The starting design is a nanobody that sits against the strands of a polyketide cyclase from Rugosimonospora africana, with its three CDR loops and a little framework making contact.

Target: MMARFSNDLLIQRPVDAVFAYLSDLENLPRWNYAIRQTRRIGTGPIGVGTVYRQVRTLPHPMEESLEITEFAPNRRLVIHGGLGVFDGSLTYLLEPTNDATRLINEIELTGRGARGALAGIAKHSVKQAVAQNLEVLRNLLER

Starting nanobody: QVQLQESGGGLVQPGGSLRLSCAASGTPISNNVMGWYRQAPGKERELVASIHYNDITYYAESVEGRFTISRDNVKNTLYLQMNSLKPEDTAMYYCRDVDSESWGQGTQVTVSS

Computed backbone of the complex, before any changes:
């Protein structure tokens, strides 16, 4: 395990609206500029064990899979899988605040060998990219 | 038609080890996301471990460091090596192929003194 960081923001929408949009990972291309396509595998209720395959374009084209490993409606969503050249976990924590939502995104990046060292070096750049993506998410949800 | 058959369960003392196997037929598992789930009496089925086609693995916090998921693509078989077993690991263990939405019938693991 090589790098851990977080970003947070306030979204002026109710927590159930934020969670519903966020937990549908097929929405990722709409707000994450590095993701071209995300497609759910299989059917049934979204929850722990739901897997998505996605096409990432940055830092270079690659196919990835993401798995929901924790699913607590309106409160917590954890996703594990490939994150570009790293492996990682993305934790989304949601806290209702009046009619708004505080969203905390915790990210843990890992990698094997030289990739592990790169996670430490890349931490600042990845944190800033995530912050930019979260700003797009907020703007989409607040329209 | 995808079929998954688990084996390797049994009765074991605390601190012991077991290796579960899941023989798959009807599809190669090499390109699929495969997982092990467990269900104890009176509880909901929970994800224990998964392995993705690029060998990225996930482990539940309760088993991390003790369990190892792996696969043999030639034998088309998924494994779960379970070490340092605890009474809390007692459950029916199920193999899942996410891509084919298939489940095995389960194999019982019982950890008791």
């Amino acid at each position: 395990m090589m790098a851990r960081f977080s970003n947070d923001l306030l979204i002026q929408r109710p927590v159930d609206a934020v969670f519903a949009y966020l937990s549908d990972l097929e929405n990722l291309p709409r707000w994450n500029y590095a993701i071209r396509q995300t497609r759910r595998i299989g059917t049934g209720p979204i929850g722990v064990g739901t897997v998505y395959r996605q096409v990432r374009t940055l830092p270079h084209p690659m196919e990835e899979s993401l798995e929901i490993t924790e699913f607590a409606p309106n409160r917590r969503l954890v996703i594990h899988g490939g994150l570009g050249v790293f492996d990682g976990s993305l934790t989304y924590l949601l806290e209702p605040t009046n009619d708004a939502t505080r969203l905390i995104n915790e990210i843990e990046l890992t990698g094997r060998g030289a990739r592990g060292a790169l996670a430490g070096i890349a931490k600042h750049s990845v944190k800033q990219a995530v912050a930019q993506n979260l700003e797009v998410l907020r703007n989409l949800l607040e329209r | 038609q995808v079929q998954l058959q688990e084996s390797g369960g049994g009765l074991v003392q605390p601190g012991g080890s077991l290796r579960l196997s899941c023989a798959a037929s009807g599809t190669p598992i090499s390109n699929n996301v495969m997982g092990w789930y467990r269900q104890a009496p009176g509880k909901e089925r929970e994800l224990v471990a998964s392995i993705h086609y690029n060998d990225i693995t996930y482990y539940a916090e309760s088993v991390e460091g003790r369990f190892t998921i792996s696969r043999d693509n030639v034998k088309n078989t998924l494994y779960l090596q379970m070490n340092s077993l605890k009474p809390e690991d007692t459950a029916m263990y199920y193999c899942r192929d996410v891509d084919s939405e298939s489940w095995g019938q389960g194999t019982q693991v019982t950890v008791s003194s």

Residues are numbered sequentially along each chain, not by an antibody scheme. Every structure and outcome here is a computed prediction, and none is a laboratory measurement.

In CDR1, the nanobody's Asn31 hydrogen bonds through its backbone to target Arg53, and its Val33 rests on target Val51. In CDR2, Ser50 and His52 hydrogen bond to target Glu67, while Tyr53, Ile56 and Tyr58 lie against neighbouring strand residues. In CDR3, Val98 touches target Val51, Asp99 pairs with target Arg53, and Glu101 reaches the target loop at Gly42 and Thr43. Each trial makes replacements in the baseline, the best design so far.

## Trial 1: positions 31 and 52

Given serine in place of Asn31 and tryptophan in place of His52, predicted binding drops sharply. No reliable pose emerges. His52 hydrogen bonds to target Ser65 and Glu67, an arrangement the much larger indole may not reproduce. Asn31 binds through its backbone, which serine retains, but the two effects cannot be separated.

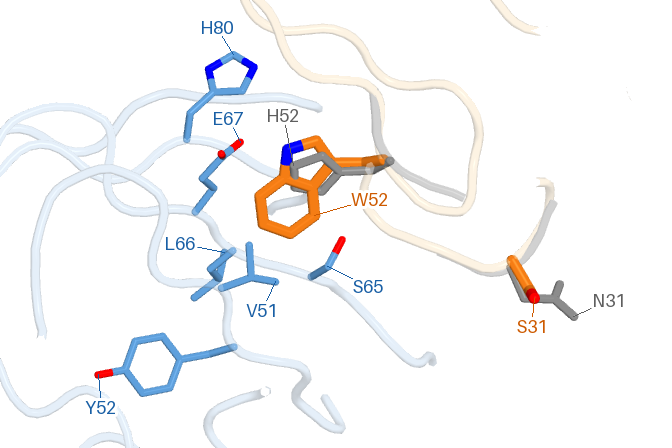
Tryptophan in place of His52 and serine in place of Asn31, overlaid on the baseline pose near target Val51, Ser65 and Glu67, with old side chains gray, new ones orange and target residues blue. Dashes in these pictures mark polar contacts in a single prediction; the text goes by what most predictions agree on, which may be fewer bonds.

## Trial 2: positions 52 and 96

The variant with valine in place of His52 and histidine in place of Arg96 is predicted to bind worse. The nanobody settles differently, with Val52 just grazing target Leu118 and His96 grazing target Ala114. Valine cannot make the histidine's hydrogen bonds, which may release the original pose, though the loss of Arg96, lightly touching target Gly49, could also contribute.

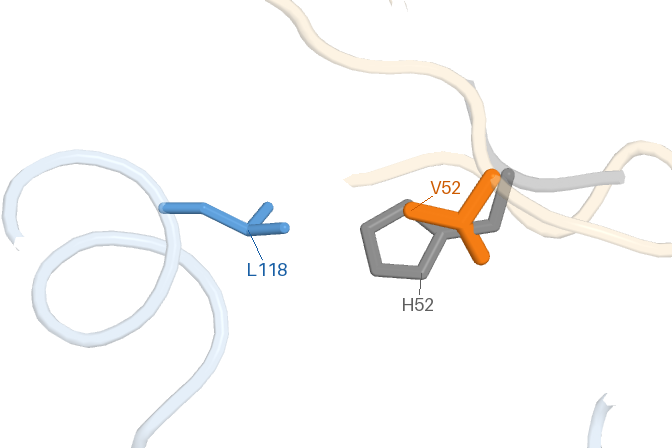
Valine in place of His52 beside target Leu118, with the old nanobody overlaid on the new pose.

## Trial 3: position 52

With phenylalanine in place of His52, the complex is predicted to form far less readily. The nanobody cannot be placed with confidence. Phenylalanine keeps a flat ring but gives up the hydrogen bonds to target Ser65 and Glu67, and in this baseline nothing appears to compensate.

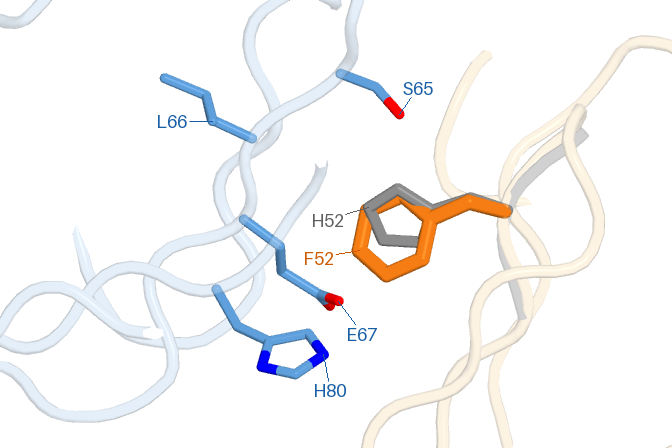
Phenylalanine in place of His52, overlaid on the baseline pose near target Ser65, Glu67 and His80.

## Trial 4: position 99

With glutamate in place of Asp99, the modelled complex is more stable. The salt bridge to target Arg53 survives, and the longer side chain now also lies against target Ile41. The extra methylene probably adds nonpolar contact while keeping the charge within reach of its partner. Glu99 joins the baseline.

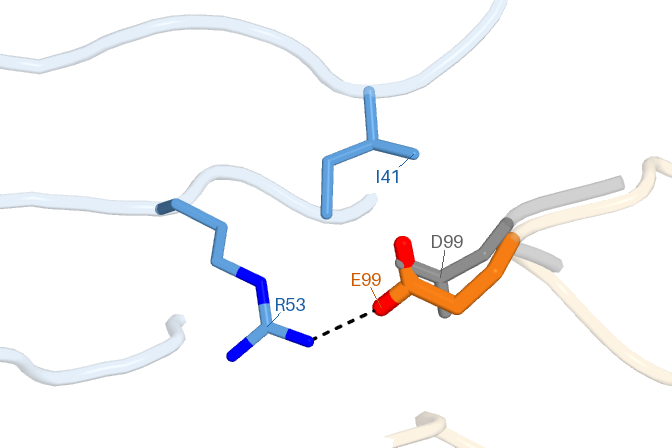
Glutamate in place of Asp99, with target Ile41 and Arg53.

## Trial 5: positions 50 and 58

With valine in place of Ser50 and arginine in place of Tyr58, the predicted interaction suffers badly. There is no dependable pose to inspect. Valine lacks the hydroxyl that bonds to target Glu67, and arginine removes the ring lying on target Thr69 and His80. Either loss could be responsible.

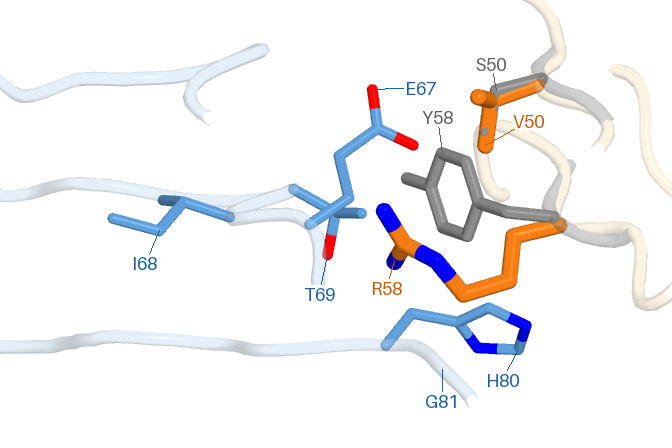
Valine in place of Ser50 and arginine in place of Tyr58, overlaid on the baseline pose near target Glu67, Thr69 and His80.

## Trial 6: position 99

The variant with threonine in place of Glu99 loses much of its predicted affinity, and its pose is uncertain. Short and neutral, threonine cannot form the salt bridge to target Arg53 and may fall short of target Ile41. Since both aspartate and glutamate support a pose, the charge is the likelier requirement.

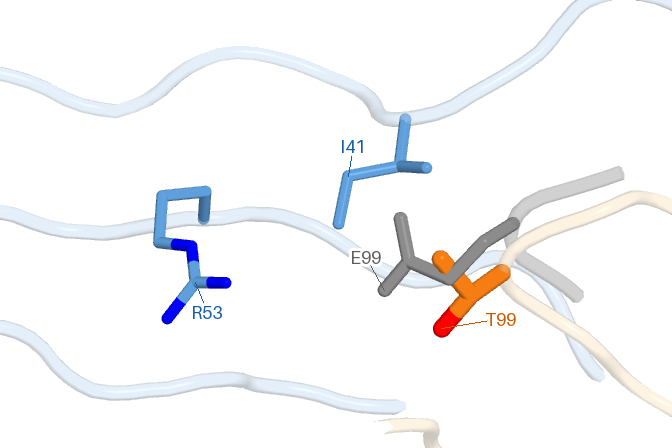
Threonine in place of Glu99, with target Ile41 and Arg53.

## Trial 7: position 56

Given tyrosine in place of Ile56, predicted binding drops. The tyrosine keeps the isoleucine's contacts with target Gly81 and Asp87, adds His80, and hydrogen bonds to the Gly81 backbone. However, the nanobody's Tyr53 loses its bond to the target's Glu63 backbone, and the Thr57 backbone loses its bond to target His80. In this setting, the ring seems to fit at its neighbours' expense.

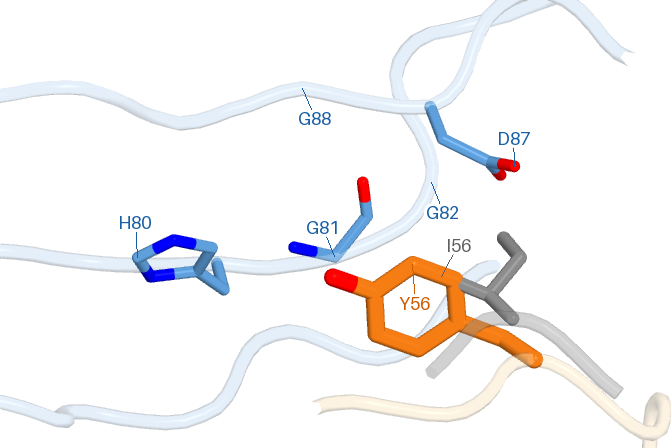
Tyrosine in place of Ile56, with target His80, Gly81 and Asp87.

## Trial 8: position 33

The variant with isoleucine in place of Val33 is predicted to bind far worse. No convincing pose is found. Val33 rests directly on target Val51, and isoleucine is similarly hydrophobic but one carbon larger, which suggests that this spot has no room to spare.

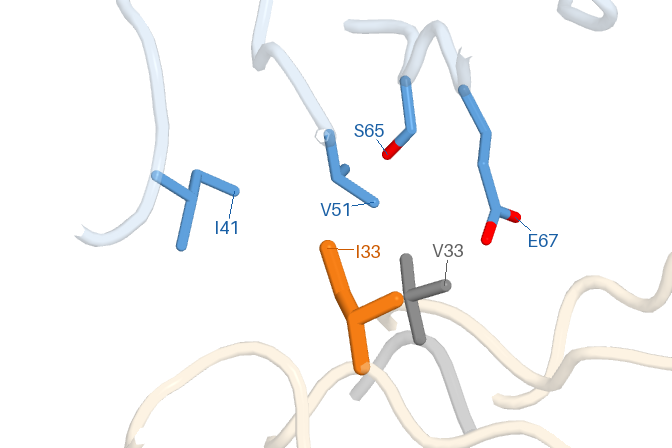
Isoleucine in place of Val33, with target Ile41, Val51, Ser65 and Glu67.

## Trial 9: positions 28 and 52

With threonine in place of Pro28 and tryptophan in place of His52, the complex is predicted to form much less readily. Again the pose is unresolved. Pro28 has no consistent target contact, though it may shape CDR1. Suspicion falls on the tryptophan, shared with trial 1, but it has not been tested alone.

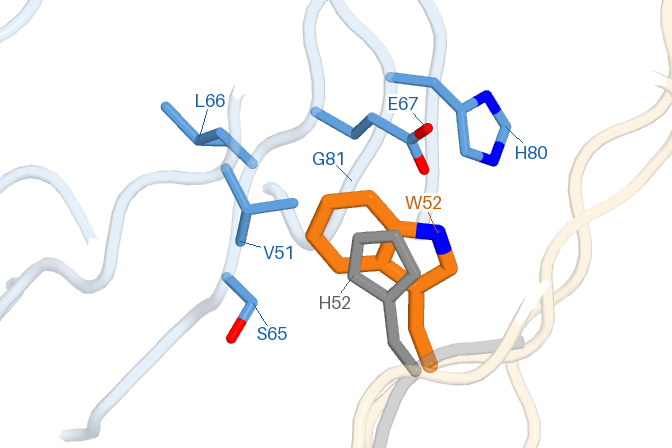
Tryptophan in place of His52, with target Ser65, Glu67, His80 and Gly81.

## Trial 10: position 98

With alanine in place of Val98, the modelled complex is far more stable. Alanine still touches target Val51. Elsewhere, the nanobody's Glu101 gains a hydrogen bond to the target's Gly44 backbone, while its Tyr53 loses one to the Glu64 backbone. That exchange hardly explains so large a gain, but the smaller side chain may let CDR3 settle closer. Ala98 is carried forward.

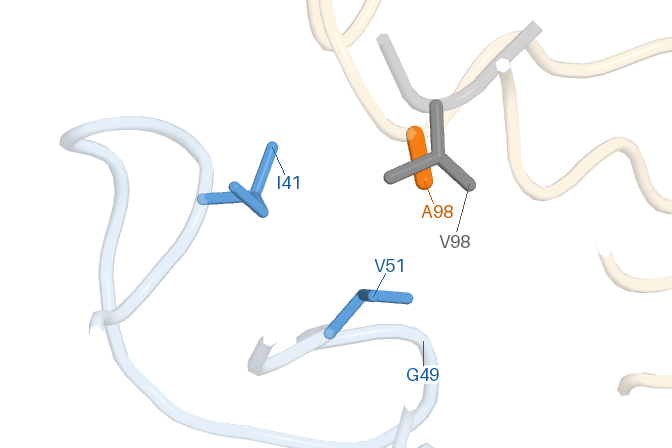
Alanine in place of Val98, with target Ile41, Gly49 and Val51.

## Trial 11: positions 52 and 56

With phenylalanine in place of His52 and tyrosine in place of Ile56, the predicted interaction benefits. Phe52 trades the histidine's hydrogen bonds for packing across target Ser65, Glu67, His80 and Gly81. Tyr56 covers target His80, Gly81, Asp87 and Gly88, and hydrogen bonds to the Gly88 backbone. The nanobody's Asn54 gains a bond to target Asp87, although its Tyr53 leaves target Arg53 and its Thr57 loses the bond to target His80.

Each replacement fared worse alone in an earlier baseline. The rings may work together over the glycines, whose lack of side chains leaves the strand surface open, but the baseline has also acquired Ala98 since those trials, so the cause is not isolated. Both replacements are kept.

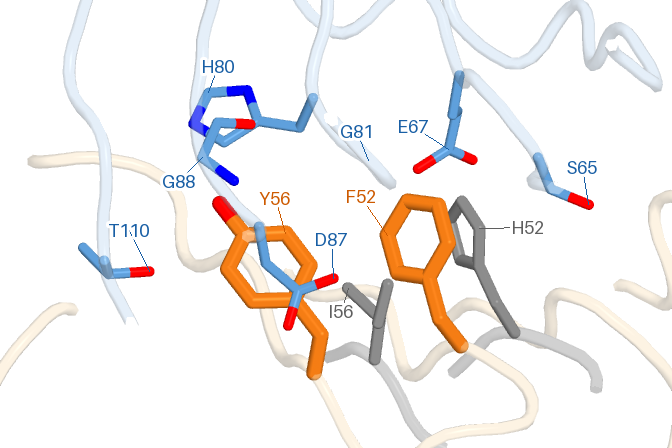
Phenylalanine in place of His52 and tyrosine in place of Ile56, with target Ser65, Glu67, His80, Gly81, Asp87 and Gly88.

## Trial 12: position 56

The variant with arginine in place of Tyr56 loses a great deal of predicted affinity. Arginine forms a salt bridge with target Asp87 and bonds to the backbone of target Gly84 and Phe86, and the nanobody's Thr57 regains its bond to target His80. But the ring's coverage of His80, Gly81 and Gly88 disappears, as do the Phe52 contact with target Gly81 and the Asn54 bond to target Asp87. The new polar contacts apparently cannot repay that lost packing.

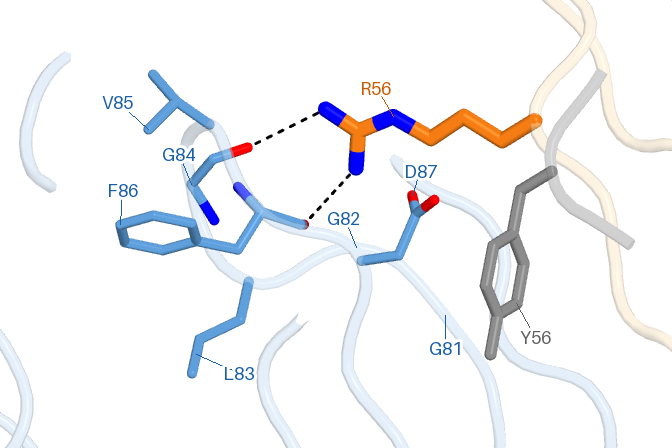
Arginine in place of Tyr56, with target Gly84, Phe86 and Asp87.

## Trial 13: position 58

Given arginine in place of Tyr58, predicted binding drops. Arginine lies against the same target residues, Thr69 and His80, so the contacts alone do not explain the loss. A rigid ring may simply suit that surface better than a flexible, charged chain.

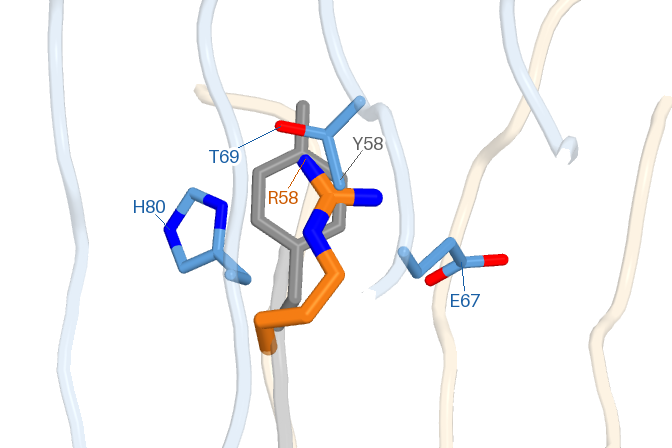
Arginine in place of Tyr58, with target Glu67, Thr69 and His80.

## Trial 14: position 56

The variant with histidine in place of Tyr56 is predicted to bind much worse. Histidine touches only target Asp87, giving up His80, Gly81 and Gly88 along with the backbone hydrogen bond. Being aromatic is evidently not enough here, and the smaller ring probably lacks the reach.

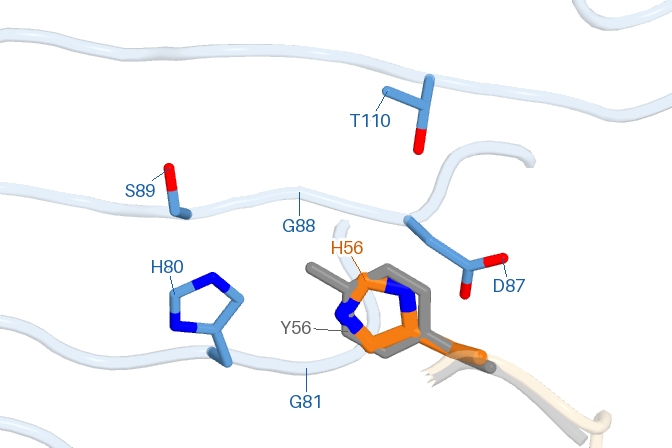
Histidine in place of Tyr56, with target His80, Gly81, Asp87 and Gly88.

## Trial 15: position 53

With valine in place of Tyr53, the complex is predicted to form about as readily. The tyrosine hydrogen bonds to the target's Glu63 backbone and rests on target Ser65, whereas valine makes no lasting contact. Those interactions appear to contribute little. The baseline keeps Tyr53.

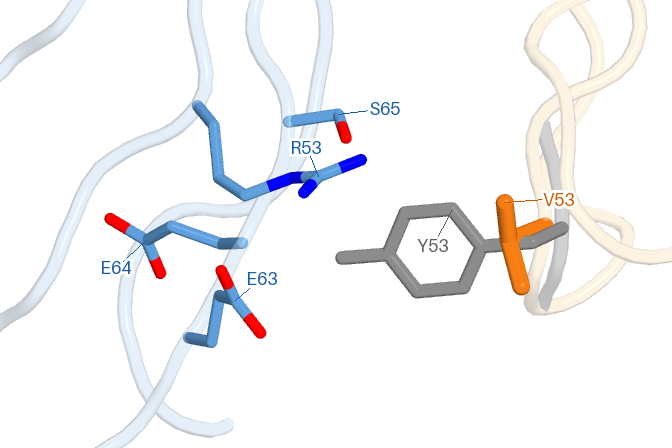
Valine in place of Tyr53, with target Arg53, Glu63, Glu64 and Ser65.

## What the predictions favor

The best design is the one from trial 11, carrying Phe52, Tyr56, Ala98 and Glu99. Its modelled interface is confident, and it is predicted to bind far better than the start.

Final nanobody: QVQLQESGGGLVQPGGSLRLSCAASGTPISNNVMGWYRQAPGKERELVASIFYNDYTYYAESVEGRFTISRDNVKNTLYLQMNSLKPEDTAMYYCRDAESESWGQGTQVTVSS

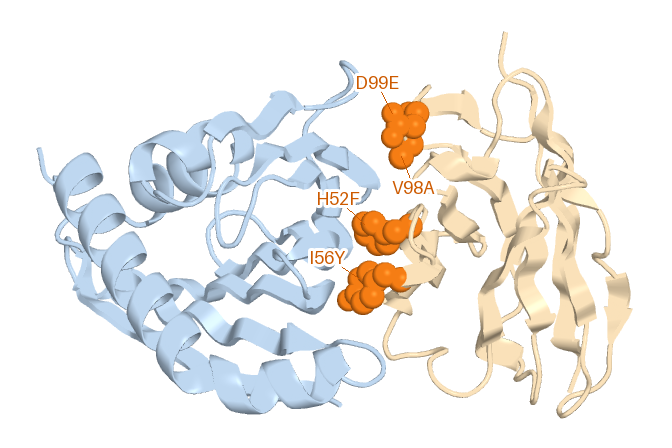
The final complex, with the target pale blue, the nanobody pale orange and side chains that differ from the start as orange spheres.

Around target Val51, the predictions favor compact nonpolar side chains on the nanobody: valine over isoleucine at 33, and alanine over valine at 98. Position 99 wants an acid facing target Arg53, preferably glutamate, which gives a better predicted fit than aspartate.

Across target Ser65, His80, Gly81 and Gly88, they favor broad rings, with Phe52 and Tyr56 introduced together alongside Ala98, and Tyr58 retained over target Thr69 and His80. Ser50 bonding to target Glu67 and Glu101 bonding to the Thr43 loop persist from start to finish, though neither is tested alone. Position 53 tolerates valine.

The predictions argue against a neutral threonine at 99, arginine or histidine at 56, arginine at 58, and giving up the hydrogen bonds of His52 without packing to replace them.